Researcher: The target is a nucleotide-binding protein of the UspA family.

Target sequence: MYSDVLMPTDGSRSANGALRHVIEIASQWDATLHVLYVVDTRLARSGPLLETLRDEGRRAVRDVEVAGTQAGLTVVTEVTEGTPHEVILDYASGHGVDMIVMGTHGRTGLDRVVIGSVAERVVRQSPVPVLTVRFREP

Starting binder: MELLRVKVRVYRKEDGKLVEEPTLNMGADDPNKPELVESLLRRAVPPGYRVKGPKRKSRRVGGLEIVTHTFVIEPA

Structure prediction before any mutation:
């Protein structure tokens, strides 16, 4: 009975693992899929790097939107600046999100995951269920 | 018991490597728990695979219950 599912993405390859799950969940419930990219302002505050990250965010959410729409979903995309876990939790609250689905990502295919700290904070603070997916390529 | 973490581990029989590990985190009293857990287990293995399992283990760490379901898969 979920109407809104949130998939935060950083545009990494680990999002592919979470994408399968989020599409299946959203399809099962006929839910709106929210795709959110957070431009981490701790990494860039202004100038060309910030614009590059914004462009990356727009491409990342568009790629997920294409996949979700091809699967028959209603998809909403957003690129927002800020501290990732704060933006994710604020978005979920502000849009009545019922479930969060997040991927994890190992650097260079290894299990050193910077996103893990974002996911861990979201899991600890989320008032709604959180599915985390640790996808490893074959 | 306040919190529930349901972890699924999917291993490939050929080489024993972990293929996928989805983990669901929720309040232990979430009214949608049965359906969310059932859906998680149903999605654990893609079509086209023969499946052995799940082997289920649980443990408690303070107010957190951790339930792990382990599957082994091979091409059908």
């Amino acid at each position: 009975m979920y109407s809104d599912v949130l998939m935060p993405t950083d545009g990494s390859r680990s999002a592919n693992g979470a994408l399968r799950h989020v599409i299946e969940i959203a399809s099962q419930w006929d839910a709106t899929l929210h795709v959110l990219y957070v431009v981490d302002t701790r990494l860039a505050r202004s100038g060309p790097l910030l614009e590059t990250l914004r462009d990356e965010g727009r491409r990342a959410v568009r790629d997920v939107e294409v996949a979700g729409t091809q699967a028959g979903l209603t998809v909403v995309t957003e690129v927002t600046e800020g501290t990732p876990h704060e933006v994710i939790l604020d978005y979920a609250s502000g849009h009545g999100v019922d479930m969060i689905v997040m991927g994890t990502h190992g650097r260079t295919g290894l299990d050193r995951v910077v996103i893990g700290s974002v996911a861990e904070r979201v899991v600890r603070q989320s008032p709604v269920p959180v599915l985390t997916v640790r996808f490893r390529e074959p | 018991m306040e919190l529930l973490r349901v972890k699924v581990r999917v291993y490939r029989k050929e080489d024993g490597k972990l293929v996928e590990e989805p983990t669901l985190n929720m309040g232990a009293d979430d009214p949608n728990k049965p359906e969310l857990v059932e859906s998680l287990l149903r999605r654990a293995v893609p079509p086209g695979y023969r499946v052995k399992g799940p082997k289920r283990k649980s443990r408690r760490v303070g107010g957190l219950e951790i339930v792990t379901h382990t599957f082994v898969i091979e091409p059908a």

Modeller: All structures and binding outcomes here are computed estimates, untested by experiment.

Researcher: Do Arg5Lys and Arg42Tyr strengthen binding?

Modeller: No, predicted binding gets much weaker. Binder helix residue Arg42 hydrogen-bonds to target Gln28, whereas tyrosine finds no steady partner. Position 5 loses its slight touch on target Val123, and the binder shifts.

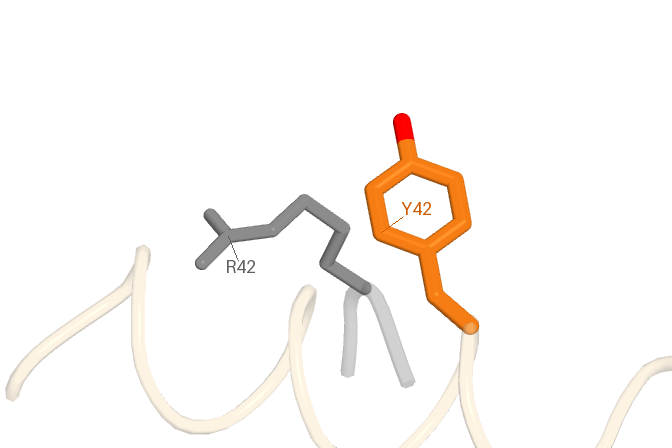
Arg42Tyr, with the old binder overlaid on the new pose, old side chain gray and new orange; target residues, blue elsewhere, are too distant to appear. Each close-up shows one of several predicted models, with close polar atoms joined by dashes; the text counts only contacts that most of the models share.

Researcher: What is the verdict on Leu3Arg, Thr23Ile, Arg43Ser and Ala44Ser: tighter, looser or the same?

Modeller: Tighter, by prediction, making this the best design so far. Ser43 gives up arginine's salt bridge to target Glu24 but hydrogen-bonds to target His21; a small side chain may fit better between the helices. Ile23 keeps its backbone pairing with target Thr132, while Arg3 and Ser44 only graze the target. No mutation can take sole credit.

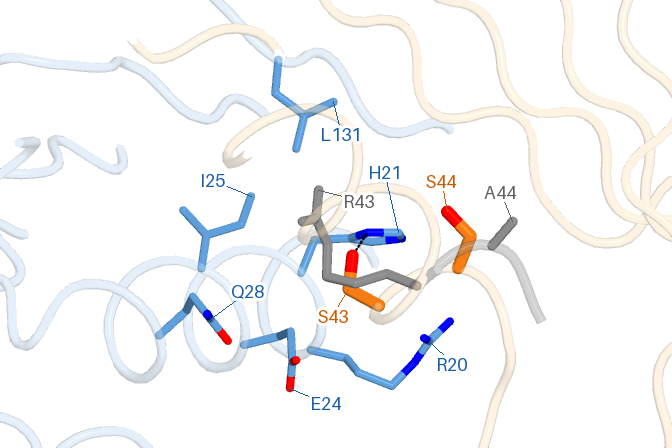
Arg43Ser and Ala44Ser near target Arg20, His21 and Glu24.

Researcher: With Glu20Trp, Pro22Asn, Leu36Met and Leu40Tyr, is the binder stronger or weaker?

Modeller: Much weaker in the prediction, with no reliable placement. Tryptophan cannot reproduce binder Glu20's salt bridge to target Arg20. The binder's two leucines cover a hydrophobic patch including target Met99 and Leu131, which differently shaped side chains may fit poorly.

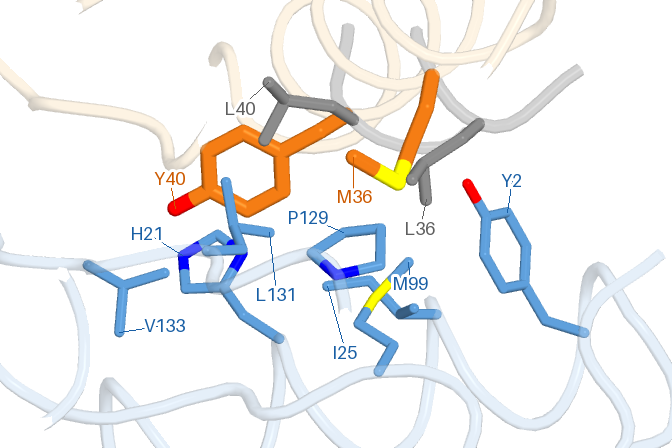
Leu36Met and Leu40Tyr near target Tyr2, Met99 and Leu131.

Researcher: Does a design with Ile23Leu, Ser39Gln and Pro46Val outperform the best design so far?

Modeller: No, it is predicted to fall far short, without a dependable bound structure. Ile23 pairs with target Thr132, and leucine favors strands less. Glutamine might also crowd Ser39's place beside target Gln28 and Trp29.

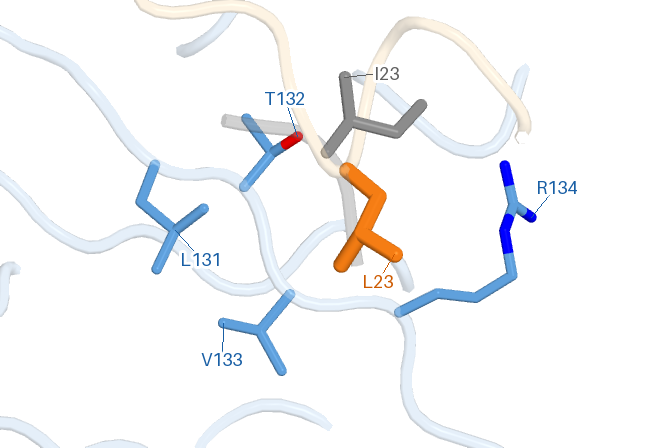
Ile23Leu beside target Leu131, Thr132 and Val133.

Researcher: Do Leu18Ile, Glu21Pro and Leu40Val improve binding?

Modeller: No, modelled binding drops sharply and the placement is uncertain. Proline removes a backbone hydrogen-bond donor from the binder strand beside target Arg134, and the shorter valine may not reach target Leu131.

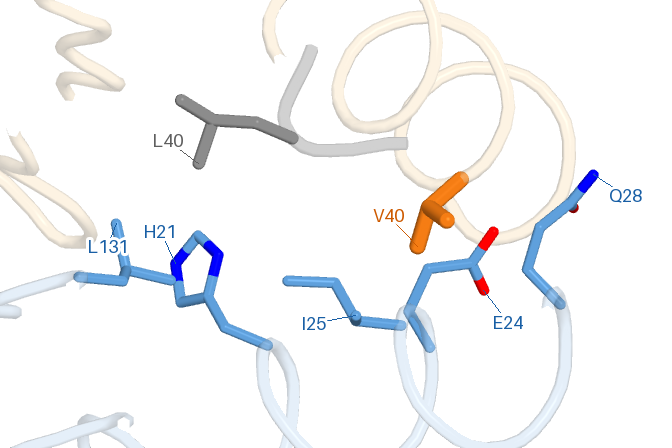
Leu40Val overlaid on the earlier pose, near target Ile25 and Leu131.

Researcher: Tighter, looser or the same with Arg3Lys, Glu21Asn and Asn32Gln?

Modeller: Far looser, the prediction says, with no convincing complex. Binder loop residue Asn32 hydrogen-bonds to target Met1's backbone and rests against target Tyr2 and Trp29, so a longer amide may fit badly. Arg3 and Glu21 make only marginal contact, leaving the cause unclear.

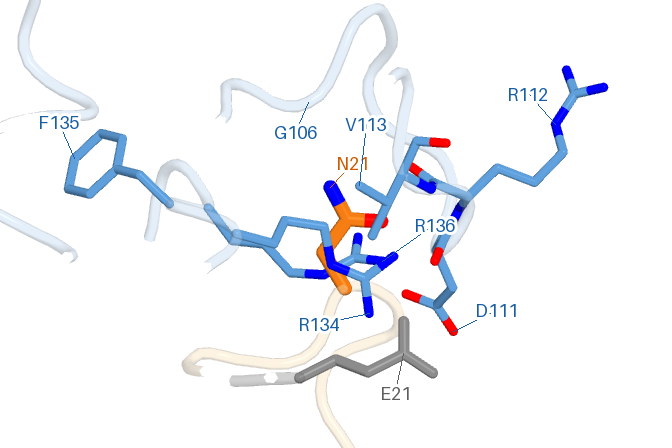
Glu21Asn overlaid on the earlier pose, near target Arg112 and Arg134.

Researcher: Do Asn25Asp and Leu40Asn make a stronger or a weaker binder?

Modeller: A much weaker one is predicted, with no settled position on the target. Aspartate puts a charge where Asn25 lies against target Val123, and Asn40 brings a polar group to target Leu131. Either could be costly against hydrophobic neighbors.

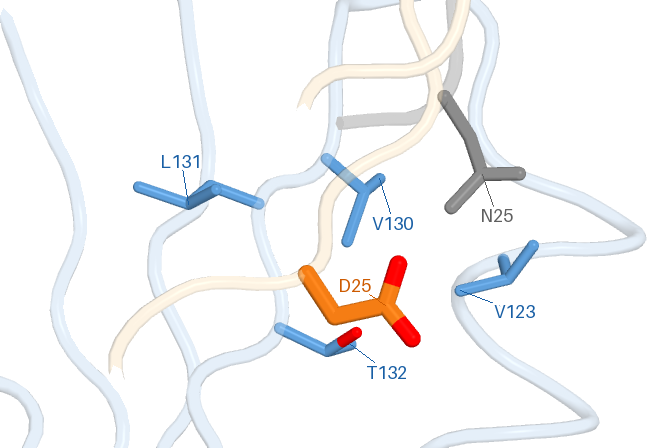
Asn25Asp overlaid on the earlier pose, near target Val123 and Val130.

Researcher: Does the combination Glu20His, Asp30Trp, Glu35Tyr and Ser43His beat the best design so far?

Modeller: No, it is expected to bind more weakly. Trp30 adds packing on target Tyr2, Val128 and Pro129, and Tyr35 stays against target Trp29. But His20 lacks the salt bridge to target Arg20, and His43 loses serine's hydrogen bonds to target Arg20 and His21. Binder Leu40 also leaves target Leu131. These losses seem to outweigh the gain.

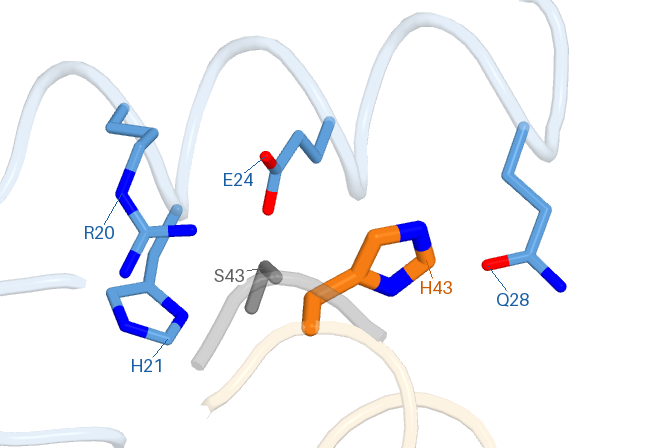
Ser43His near target Arg20, His21 and Glu24.

Researcher: Is binding strengthened by Val19Asp, Glu20Asp, Met26Ile and Ser43Tyr?

Modeller: No, it is predicted to weaken greatly, and no reliable arrangement emerges. Tyrosine may be too bulky for Ser43's place against target His21 and Glu24. Asp20 keeps the charge but has less reach toward target Arg20, and Ile26 reshapes the side chain that meets target Pro129.

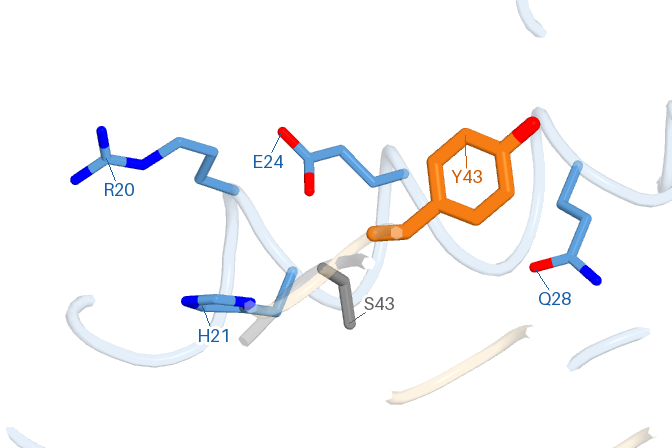
Ser43Tyr near target Arg20, His21 and Glu24.

Researcher: Your verdict on Glu35Ser and Leu36His?

Modeller: Much looser predicted binding. Ser35 still touches target Trp29. His36 hydrogen-bonds to target Tyr2 but gives up leucine's packing on target Ile25, Trp29, Met99 and Pro129, and hydrogen bonds disappear elsewhere. That suggests this site needs hydrophobic coverage more than a polar partner.

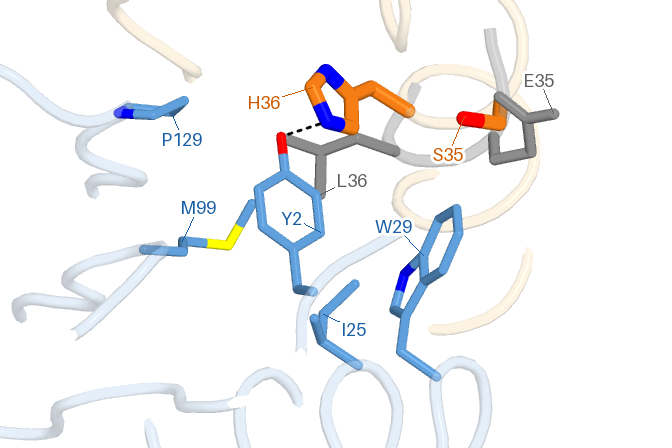
Leu36His and Glu35Ser near target Tyr2, Trp29 and Met99.

Researcher: Stronger or weaker with Val19Ile and Asp30Glu?

Modeller: Stronger, as modelled, so this becomes the best design so far. In the binder loop, Glu30 keeps the hydrogen bond to target Tyr2, and its longer side chain now packs against that ring and target Pro129. Ile19, like valine, only brushes target Arg136. Glu30 is the likelier contributor, though it is not tested alone and some neighboring contacts are lost.

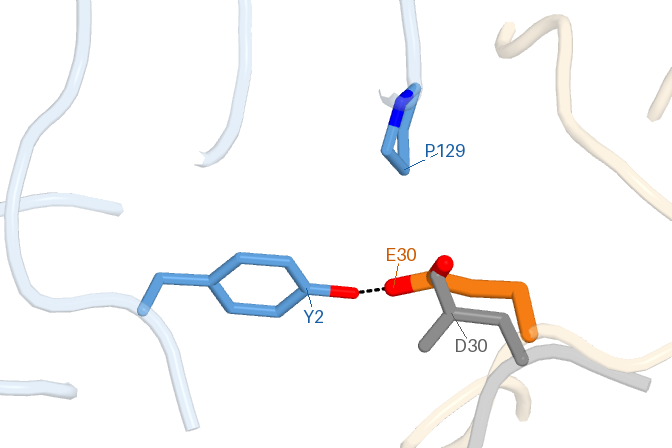
Asp30Glu beside target Tyr2 and Pro129.

Researcher: Does adding Ile23Val and Ser44Arg outperform that design?

Modeller: No, computed binding is far weaker. Val23 preserves the backbone pairing with target Thr132. Arg44 hydrogen-bonds to target His21 but brings a positive charge close to target Arg20, while binder Ser43 loses its hold on that histidine. Repulsion and displacement are plausible causes.

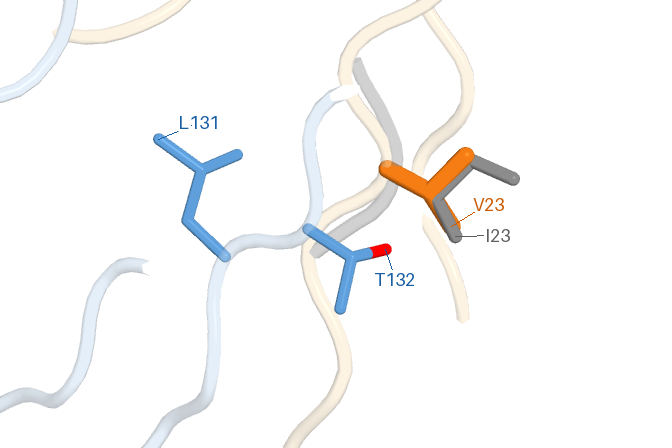
Ile23Val beside target Leu131 and Thr132.

Researcher: Do Leu18Tyr, Ile19Trp and Leu36Arg strengthen binding?

Modeller: No, the prediction is much weaker, with no trustworthy complex. Arginine introduces a charge where Leu36 packs against target Tyr2, Trp29 and Met99, probably a poor match. The new aromatic rings may also crowd the binder strand near target Arg136.

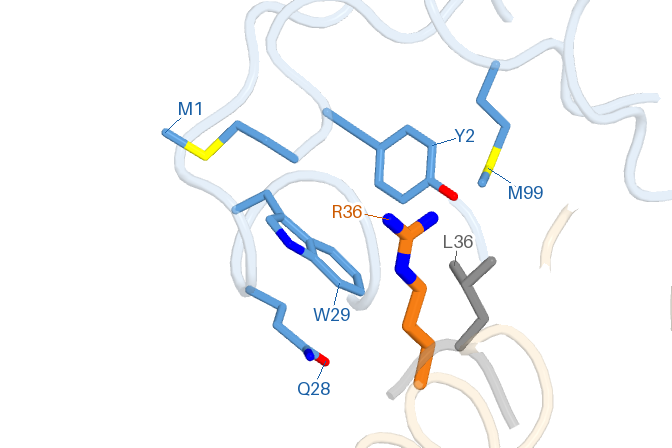
Leu36Arg overlaid on the earlier pose, near target Tyr2, Trp29 and Met99.

Researcher: Tighter, looser or the same for Arg3Asp, Lys17Gly, Pro22Asn and Arg42His?

Modeller: Looser, by prediction. His42 loses arginine's salt bridge to target Glu24 and hydrogen bond to target Gln28. Asn22 only grazes target His21, where proline packs, and Asp3 and Gly17 make no lasting contact. New backbone pairing with target Arg134 and Arg136 apparently does not compensate.

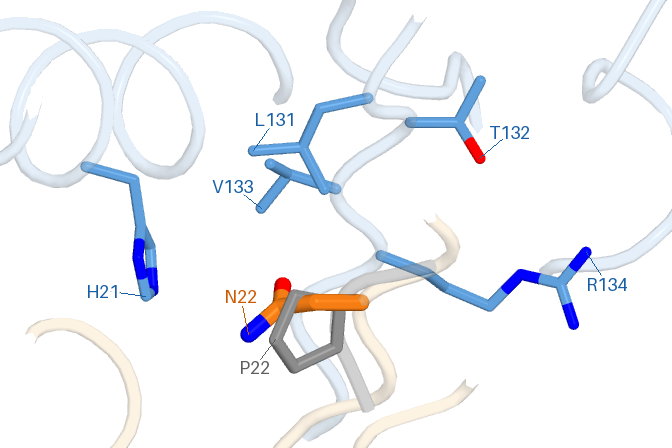
Pro22Asn near target His21, Thr132 and Val133.

Researcher: Do Met1His, Lys17Arg and Ser39Ala give a stronger or a weaker binder?

Modeller: A stronger one in the model, and it is now the best design so far. The contacts don't explain why: His1 and Arg17 have no steady target partner, and Ala39 loses serine's hydrogen bond to target Gln28. Alanine's preference for helices might help.

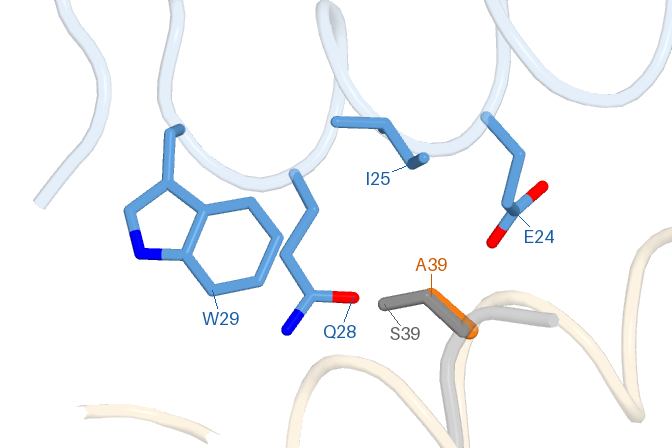
Ser39Ala near target Glu24, Gln28 and Trp29.

Researcher: Does a design with Leu18Gln, Leu36Met and Ser43Gln outperform that one?

Modeller: No, it is expected to bind far more weakly, and its placement is unreliable. Methionine is hydrophobic but may not reproduce Leu36's fit against target Trp29 and Met99. Glutamine may be too long for Ser43's hydrogen bond to target His21.

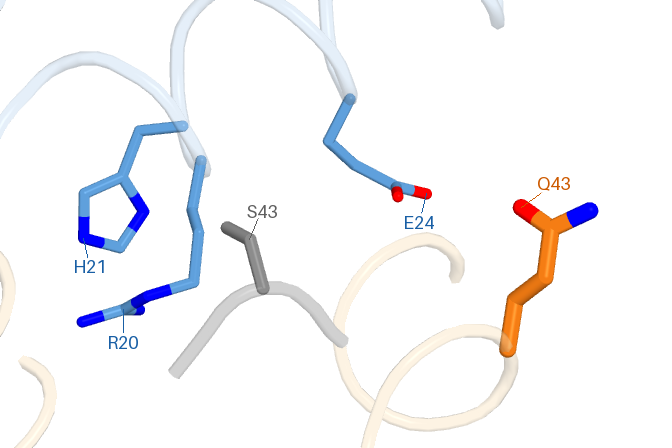
Ser43Gln overlaid on the earlier pose, near target Arg20, His21 and Glu24.

Researcher: Do Pro22His, Asn25Val and Glu30Tyr improve binding?

Modeller: No, predicted binding falls steeply. His22 still packs on target His21. Val25 keeps the strand pairing but cannot supply asparagine's side-chain hydrogen bond to target Val130's backbone. Tyr30 touches target Pro129 but loses target Tyr2. The missing hydrogen bonds may explain the drop.

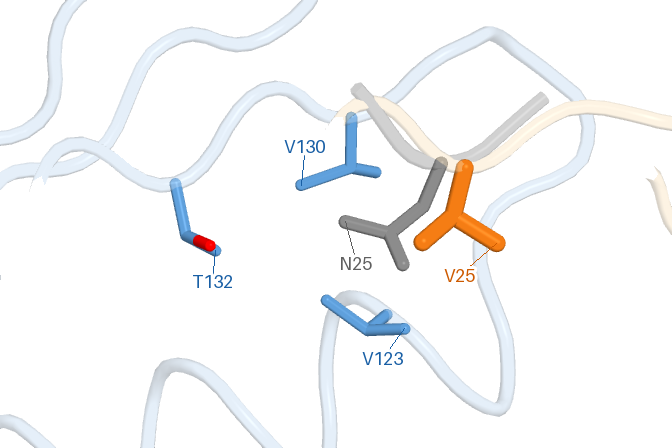
Asn25Val near target Val123, Val130 and Thr132.

Researcher: Which design is best overall?

Modeller: The one carrying Met1His, Leu3Arg, Lys17Arg, Val19Ile, Thr23Ile, Asp30Glu, Ser39Ala, Arg43Ser and Ala44Ser. It is predicted to bind far better than the starting binder, with a confidently modelled interface.

Final binder: HERLRVKVRVYRKEDGRLIEEPILNMGADEPNKPELVEALLRSSVPPGYRVKGPKRKSRRVGGLEIVTHTFVIEPA

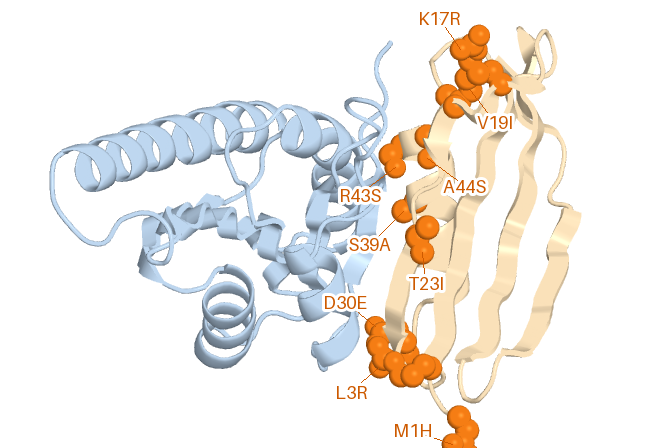
The final complex, target pale blue and binder pale orange, with side chains that differ from the start as orange spheres.

Researcher: What does this target want from a binder?

Modeller: The predictions favor a binder strand pairing with target Val130 and Thr132 through positions 25 and 23, with asparagine at 25 adding a side-chain hydrogen bond. They favor leucines at binder 36 and 40 over target Tyr2, Trp29, Met99 and Leu131. Around these, binder Glu20 and Arg42 form salt bridges with target Arg20 and Glu24, the small Ser43 hydrogen-bonds to target His21, and Glu30 reaches target Tyr2.

Since mutations come in groups, individual preferences are inferences. Still, the predictions argue against polar or reshaped side chains at binder 36 and 40, bulk at 43, positive charge at 44, and giving up either salt bridge.